# Design review: a minibinder against a Fusobacterium DUF1871 protein

The binder covers a surface of loops and adjoining helices on a DUF1871 domain-containing protein from Fusobacterium, where hydrophobic side chains lie among acidic and polar ones. All structures and outcomes described here are computed predictions that no measurement has verified.

Target sequence: MVSSKEKLIELIEFGNEIKEIINLWDPMGLIDFCPADEYETNRIIEELSKNISAQDLAEKINKIFKNSYNELYEIEKNEEIKIARKILKVYNIEEERGI

Starting binder, 80 residues: GLEEIRRRAAKTRRVHDEAALEAGSPRLIGMARSVTESLDELERAIARADPEDPEAVGFAGFLLVMTIRRLRDFRKALNA

Modelled complex:
Amino acid sequence: MVSSKEKLIELIEFGNEIKEIINLWDPMGLIDFCPADEYETNRIIEELSKNISAQDLAEKINKIFKNSYNELYEIEKNEEIKIARKILKVYNIEEERGI
Amino acid sequence: GLEEIRRRAAKTRRVHDEAALEAGSPRLIGMARSVTESLDELERAIARADPEDPEAVGFAGFLLVMTIRRLRDFRKALNA
Repeated sequence: MVSSKEKLIELIEFGNEIKEIINLWDPMGLIDFCPADEYETNRIIEELSKNISAQDLAEKINKIFKNSYNELYEIEKNEEIKIARKILKVYNIEEERGI
Repeated sequence: GLEEIRRRAAKTRRVHDEAALEAGSPRLIGMARSVTESLDELERAIARADPEDPEAVGFAGFLLVMTIRRLRDFRKALNA
């Protein structure tokens, strides 16, 4: 049985792993000049669920970044799907641990 | 490079000009004005930059990033 403190630590670490994926991806080319912004990452985390596919998550990533940046967001679908797969790999590992 | 920064700056201005039409409150108008001033500063930096001077190109790149961030914040306020 995982304690409440241990579960909170796992949730924080999960969020940090997703933040690292998005920051390394850097789809707007901003992070070299400014601190990472967590707004889009938090919206992506909110879309995660047990049954979401990589394609569905990629579509939500597209909508989240288009809502923020409109046509300034120029990432192609195949790249979005690759990022979604990375995110879901982390999510599925944490789901197996009961988060 | 400087040519890519110039391309993105022009696109940023076009996106901003369209969004600014929706500013209907004094706060939103002020935010739109701040983005416009940031774009003006960026375009001046681009115009003055020697393309072979990496510090000048880097500064223009910094101003581009700051402008894009300000536009995102303005657009978020519009949609609130």

The binder's third helix lies across target Leu30, Phe33, Tyr69 and Leu72 and brings arginines to Asp37 and Glu40. Its first helix meets target Met28 and the loop from Glu71 to Glu74. Each variant is compared with the parent sequence, meaning the best design so far, and only improvements are carried forward.

## R69L

The predicted outcome of R69L is no real change in binding. On the third helix, binder Arg69 forms a salt bridge with target Asp37 and a hydrogen bond to the Pro35 backbone, whereas leucine only grazes Leu30, Cys34 and Tyr69. Those polar links appear dispensable, but with no gain, arginine stays.

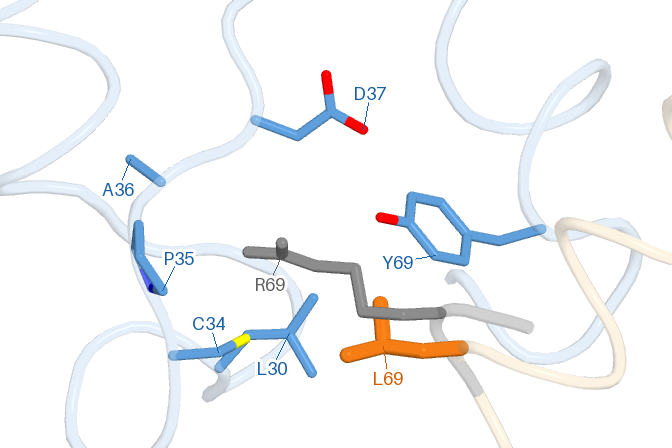
R69L, with the old side chain gray, the new one orange, and target residues including Pro35 and Asp37 blue. Here and below, any dashes link polar atoms that lie close in one sampled model; the text goes by what most predictions agree on, which may be fewer bonds.

## G61V, M66F and R75A

With G61V, M66F and R75A, predicted binding is looser than for the parent sequence. All sit on the third helix, where Gly61 and Met66 skim target Phe33 and Cys34, and Arg75 hydrogen bonds to the target backbone at Asn67 and Ser68. The variant cannot be placed reliably on the target, so no single substitution can be blamed.

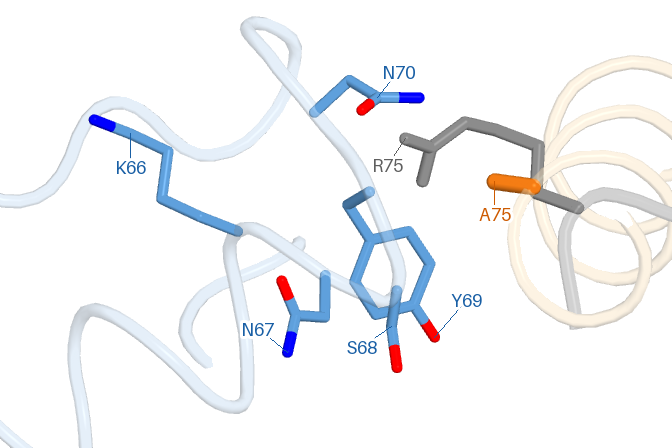
R75A beside target Asn67, Ser68 and Asn70.

## K76R

Modelled affinity improves with K76R. Binder Lys76, near the end of the third helix, rests against target Tyr39. Arginine keeps that contact and adds salt bridges to Asp37 and Glu40 and a hydrogen bond to Ser68, although binder Arg72 gives up its own bridge to Glu40. The broad guanidinium group probably suits this acidic patch because it can engage several oxygens at once. K76R enters the parent sequence.

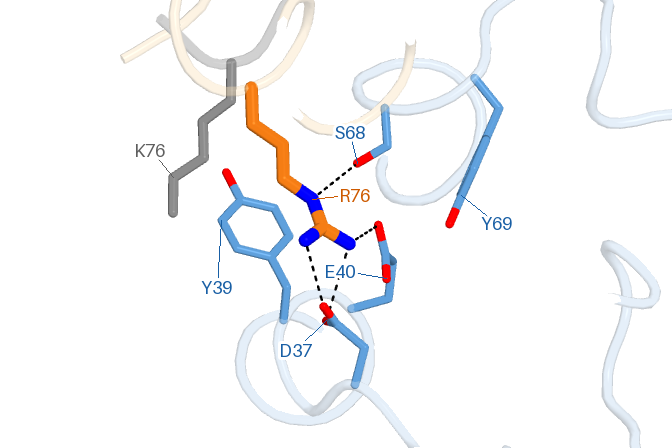
K76R among target Asp37, Tyr39, Glu40 and Ser68.

## K11R, V65A and R70L

Carrying K11R, V65A and R70L, the binder is expected to bind less readily. On the first helix, Arg11 preserves lysine's links to the target Glu71 backbone and Glu74. On the third, Ala65 loses valine's contact with target Leu30, while position 70 has no lasting target contact either way. Binder Arg75 and Asn79 also lose packing. The causes cannot be separated, and the set is dropped.

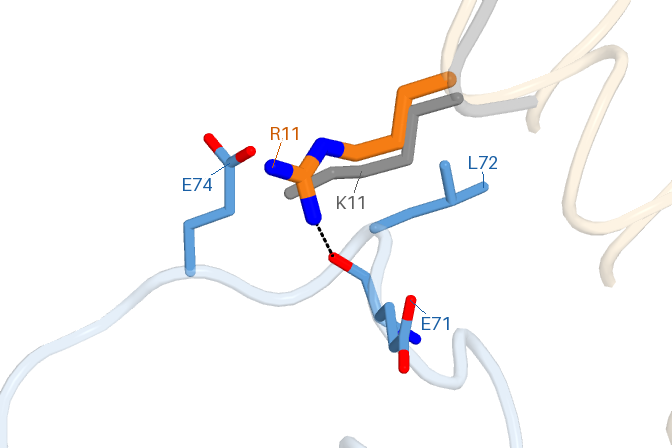
K11R beside target Glu71, Leu72 and Glu74.

## F62M

Relative to the parent sequence, F62M makes an equivalent binder in the prediction. Phenylalanine and methionine both lean on target Phe33 from the third helix, suggesting that this hydrophobic contact does not require an aromatic ring. The binder keeps Phe62.

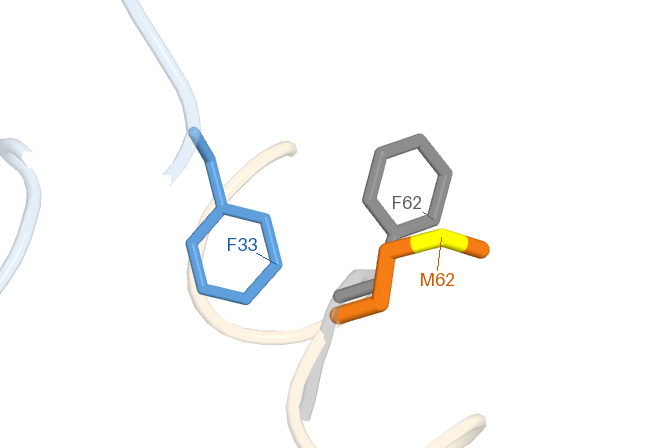
F62M next to target Phe33.

## R7E

The computed binding call for R7E is a loss. Binder Arg7, on the first helix, pairs with target Glu74, but glutamate finds no stable partner. Neighbouring binder Arg8 also loses its hydrogen bond to the target Met28 backbone. Reversing the charge opposite an acidic residue plausibly loosens this end of the helix, and Arg7 stays.

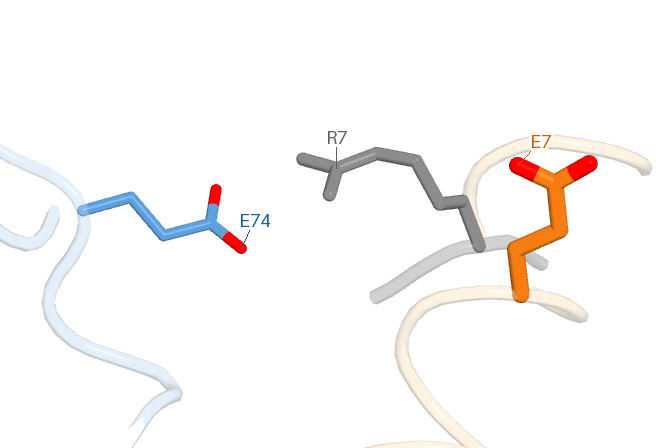
R7E with target Glu74.

## I68V

The predicted outcome of I68V is a loss of binding. Binder Ile68 sits on the third helix against target Leu30 and Tyr69. Valine is a carbon smaller, yet still meets both and touches Leu72 as well, so the contacts do not explain the loss. Isoleucine remains.

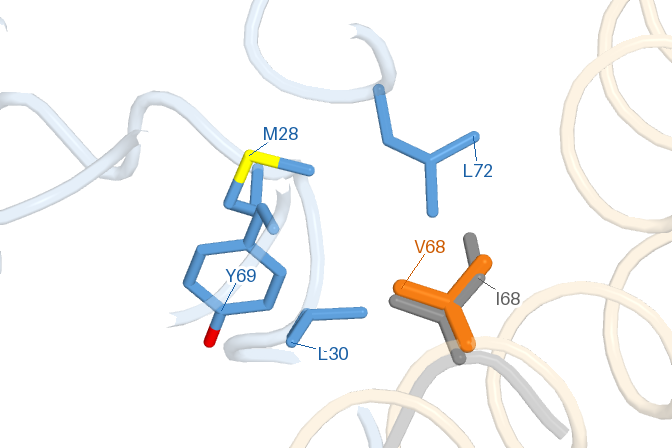
I68V among target Leu30, Tyr69 and Leu72.

## V65I

With V65I, modelled binding is probably indistinguishable from that of the parent sequence. Either side chain on the third helix covers target Leu30 and Phe33. The extra carbon finds no new partner, and the substitution is set aside.

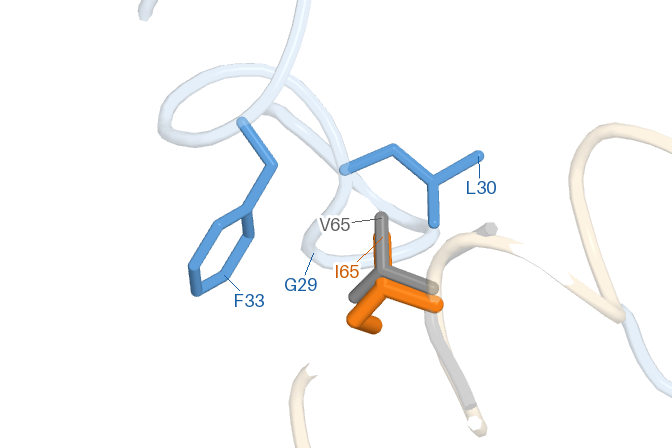
V65I beside target Leu30 and Phe33.

## R72M

Predicted affinity diminishes with R72M. Methionine maintains this third-helix position's packing against target Tyr69 but cannot replace the salt bridge to Asp37. Binder Arg69 picks up that acid, while binder Arg75 and Arg76 lose contacts with target Ser68. A positive charge at position 72 therefore seems useful, perhaps also in positioning its neighbours. Arg72 is kept.

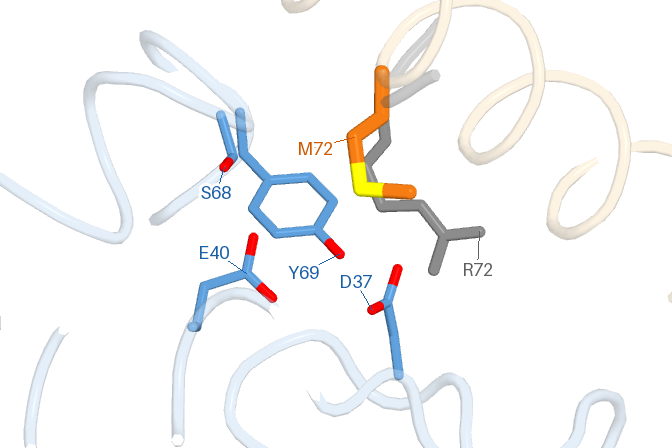
R72M with target Asp37, Glu40, Ser68 and Tyr69.

## L71K

Carrying L71K, the binder is expected to bind far less readily. Binder Leu71, on the third helix, only brushes target Leu72, yet the lysine variant yields no trustworthy bound arrangement. One possible reason is the cost of placing a charge in hydrophobic surroundings. Lysine is discarded.

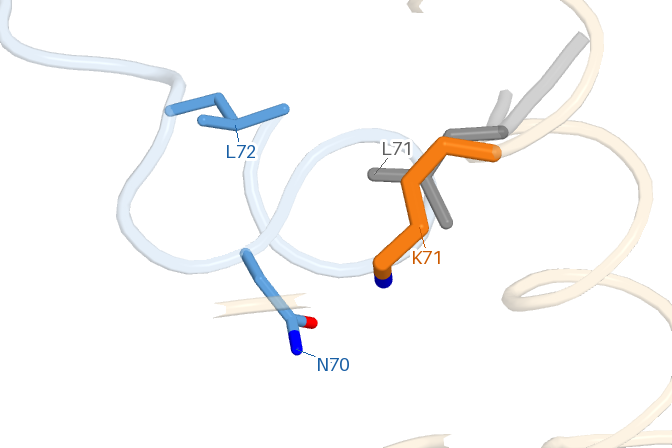
L71K near target Asn70 and Leu72.

## L71F

Relative to the parent sequence, L71F makes a better predicted binder. Where leucine hardly reaches the target, phenylalanine settles against Tyr69, Asn70 and Leu72, and binder Val15 regains contact with target Leu72. Binder Arg75 loses its hydrogen bond to the target Ser68 backbone. Together with the lysine result, this suggests a site that rewards a large nonpolar side chain. L71F is carried forward.

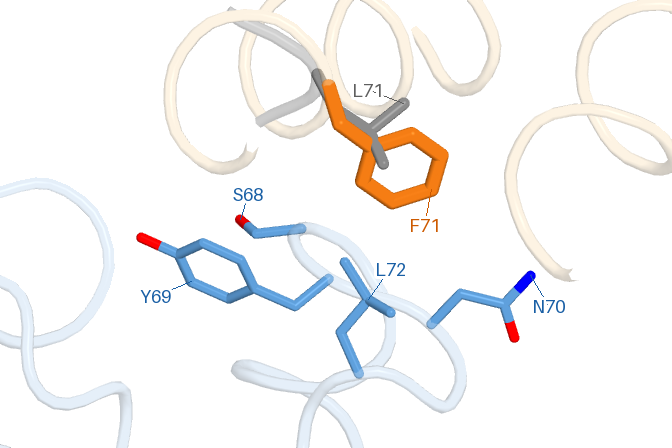
L71F beside target Tyr69, Asn70 and Leu72.

## R75Q

The computed binding call for R75Q is a gain. Both side chains lie against target Ser68 and Asn70 from the third helix, but glutamine adds a hydrogen bond to Asn70. Its shorter side chain ends in an amide that can both donate and accept, which may match asparagine better. Gln75 joins the parent sequence.

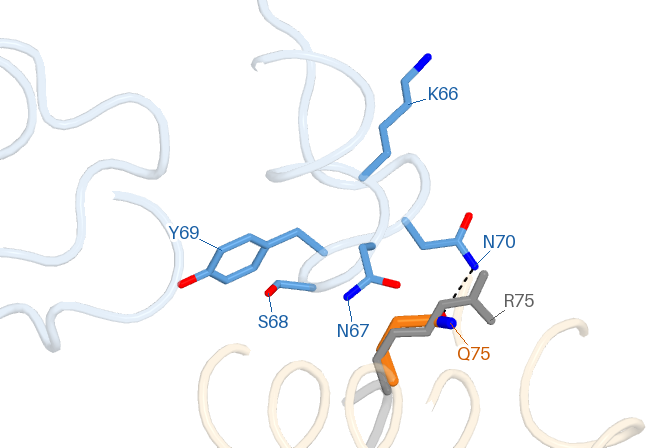
R75Q beside target Ser68 and Asn70.

## L21Q, V65A and R69L

The predicted outcome of L21Q, V65A and R69L is a gain in binding. Position 21, on the first helix, makes no persistent target contact before or after. Binder Ala65 keeps target Phe33 but releases Leu30, while binder Leu69 covers Leu30 as well as the Cys34 that arginine touched.

Leucine may fill space that alanine vacates, which would fit R69L being neutral alone and V65A appearing in a losing set. The parent sequence differs between those variants, however, and Gln21 may contribute. All three substitutions advance together.

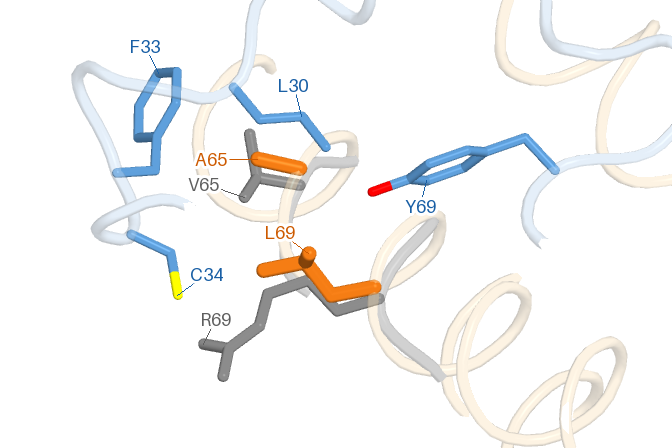
V65A and R69L with target Leu30, Phe33 and Cys34.

## T12R

With T12R, modelled binding is probably looser than for the parent sequence. Arginine, like threonine, meets target Leu72 from the first helix, but binder Arg7 loses its salt bridge to target Glu74, and binder Arg8 its bond to the Met28 backbone. A bulky cation may unsettle an already basic stretch. Thr12 stays.

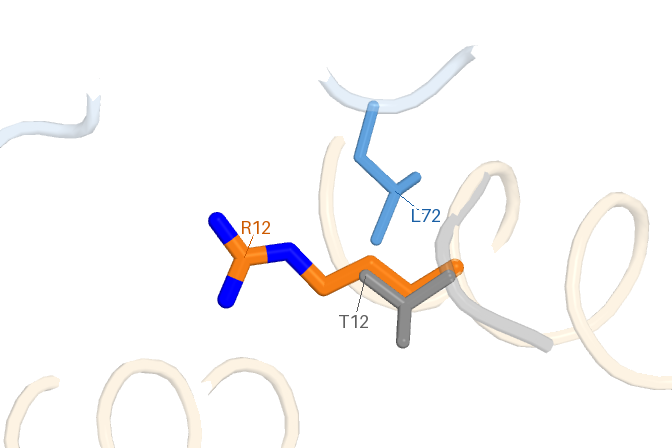
T12R next to target Leu72.

## K11N, A65W and F71Y

Predicted affinity diminishes with K11N, A65W and F71Y. Binder Asn11 offers a hydrogen bond to target Glu74 in place of lysine's salt bridge and its bond to the Glu71 backbone. Binder Trp65 spreads over target Leu30, Phe33 and Cys34 as binder Phe62 and Leu69 lose contacts there, which suggests crowding. Binder Tyr71 preserves the ring's packing and adds a hydrogen bond to target Asn70. Their separate effects are unknown, and none is retained.

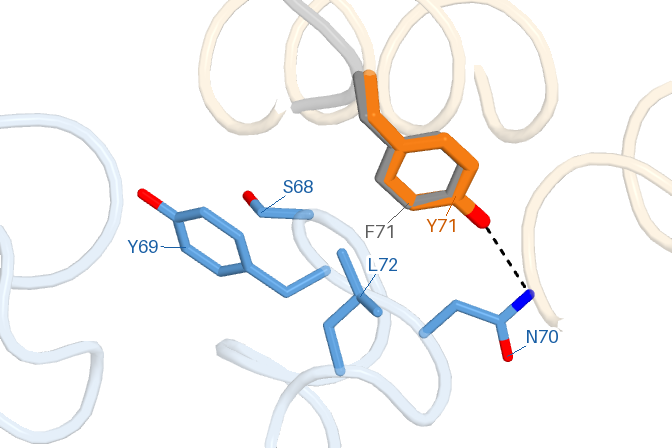
F71Y beside target Tyr69, Asn70 and Leu72.

## V15L, R72K and N79M

Carrying V15L, R72K and N79M, the binder is expected to bind less readily. On the first helix, Leu15 keeps target Leu72 but trades Asn70 for Glu71. Binder Lys72 bridges both target Asp37 and Glu40, while binder Arg76 loses its polar links to Glu40 and Ser68. Near the binder's C terminus, Met79 forfeits asparagine's hydrogen bonds to target Asn67. A thinner polar network may be responsible, though no substitution is isolated. The parent sequence stands.

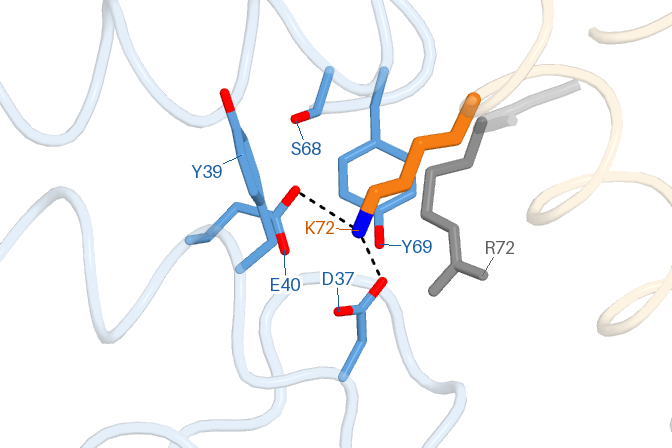
R72K with target Asp37, Glu40, Ser68 and Tyr69.

## I68L

Relative to the parent sequence, I68L makes an equivalent binder in the prediction. Leucine holds on to target Leu30 but lacks isoleucine's packing against Tyr69 and Leu72. Binder Phe71 also covers those residues, which may soften the effect. Ile68 stays.

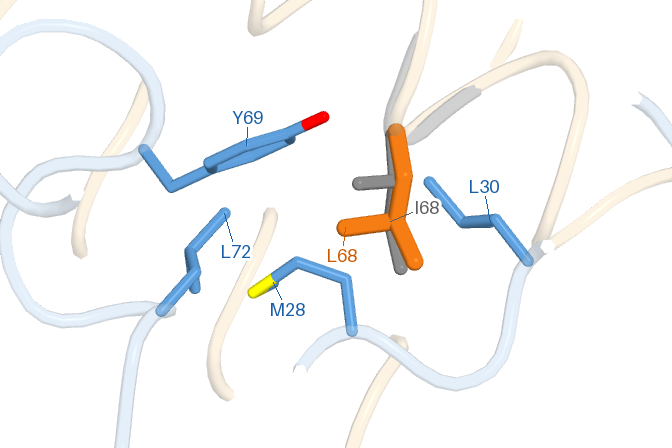
I68L among target Leu30, Tyr69 and Leu72.

## I68E

The computed binding call for I68E is no change. Glutamate gives up isoleucine's packing and makes only glancing contact with target Leu30 and Leu72. The contacts do not explain why a charge is tolerated here when valine scores as a loss in an earlier parent sequence. Isoleucine is retained.

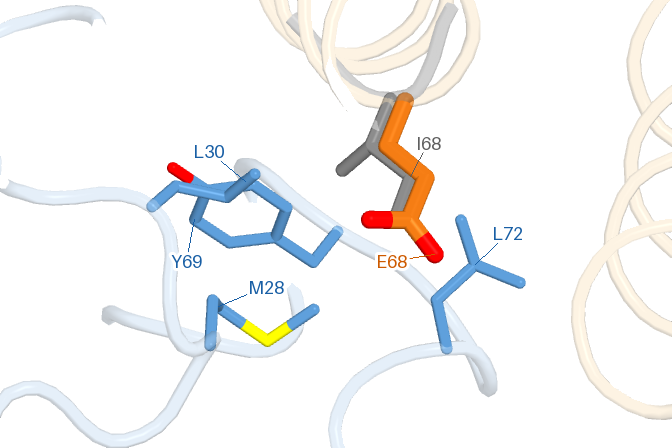
I68E with target Leu30, Tyr69 and Leu72.

## A19T

The predicted outcome of A19T is no real change in binding. Both residues sit on the first helix, just within reach of target Asn70. Binder Gln75 and Asn79 lose some packing at no evident cost, and Ala19 stays.

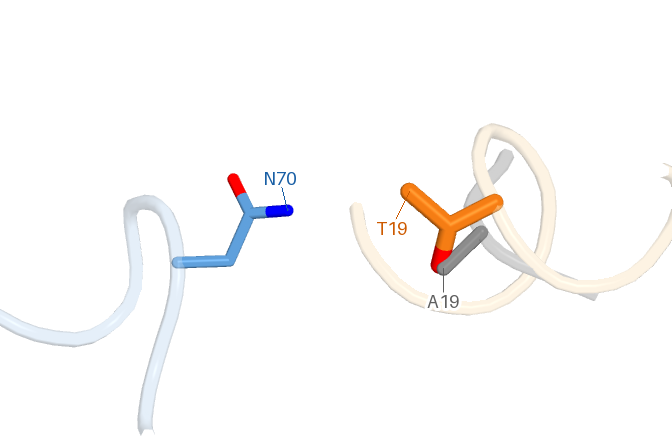
A19T near target Asn70.

## The resulting design and the target's preferences

The best design overall carries L21Q, V65A, R69L, L71F, R75Q and K76R. It is predicted to bind far better than the start, with a confidently modelled interface.

Final sequence: GLEEIRRRAAKTRRVHDEAAQEAGSPRLIGMARSVTESLDELERAIARADPEDPEAVGFAGFLLAMTILRFRDFQRALNA

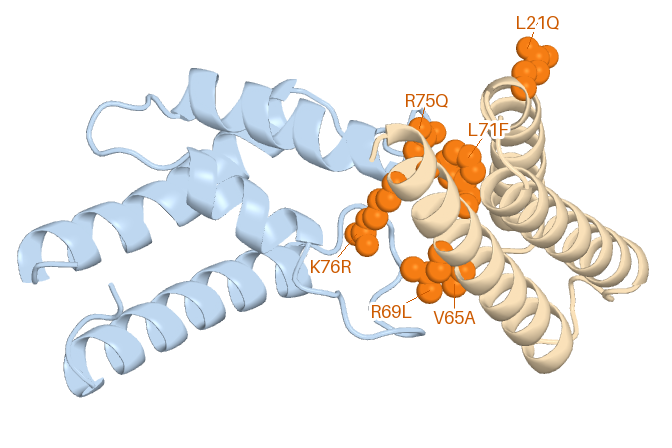
The final complex, with the target pale blue, the binder pale orange, and side chains that differ from the start as orange spheres.

On the binder's third helix, the predictions favor phenylalanine at 71 against target Tyr69, Asn70 and Leu72, and arginines at 72 and 76 facing the acidic patch of Asp37 and Glu40. They favor glutamine at 75 for target Asn70, while binder Asn79 bonds to Asn67, though its value is not isolated. The target patch of Leu30, Phe33 and Cys34 takes nonpolar partners: phenylalanine or methionine at 62, and alanine at 65 with leucine at 69, a pairing supported only alongside Gln21. Binder position 68 accepts isoleucine, leucine or even glutamate in the final background.

On the first helix, the predictions favor keeping Arg7 and Lys11 opposite target Glu74, with a compact Thr12 against Leu72. The single changes they argue against are an acid at 7, arginine at 12, valine at 68, removal of the charge at 72 and, most strongly, lysine at 71.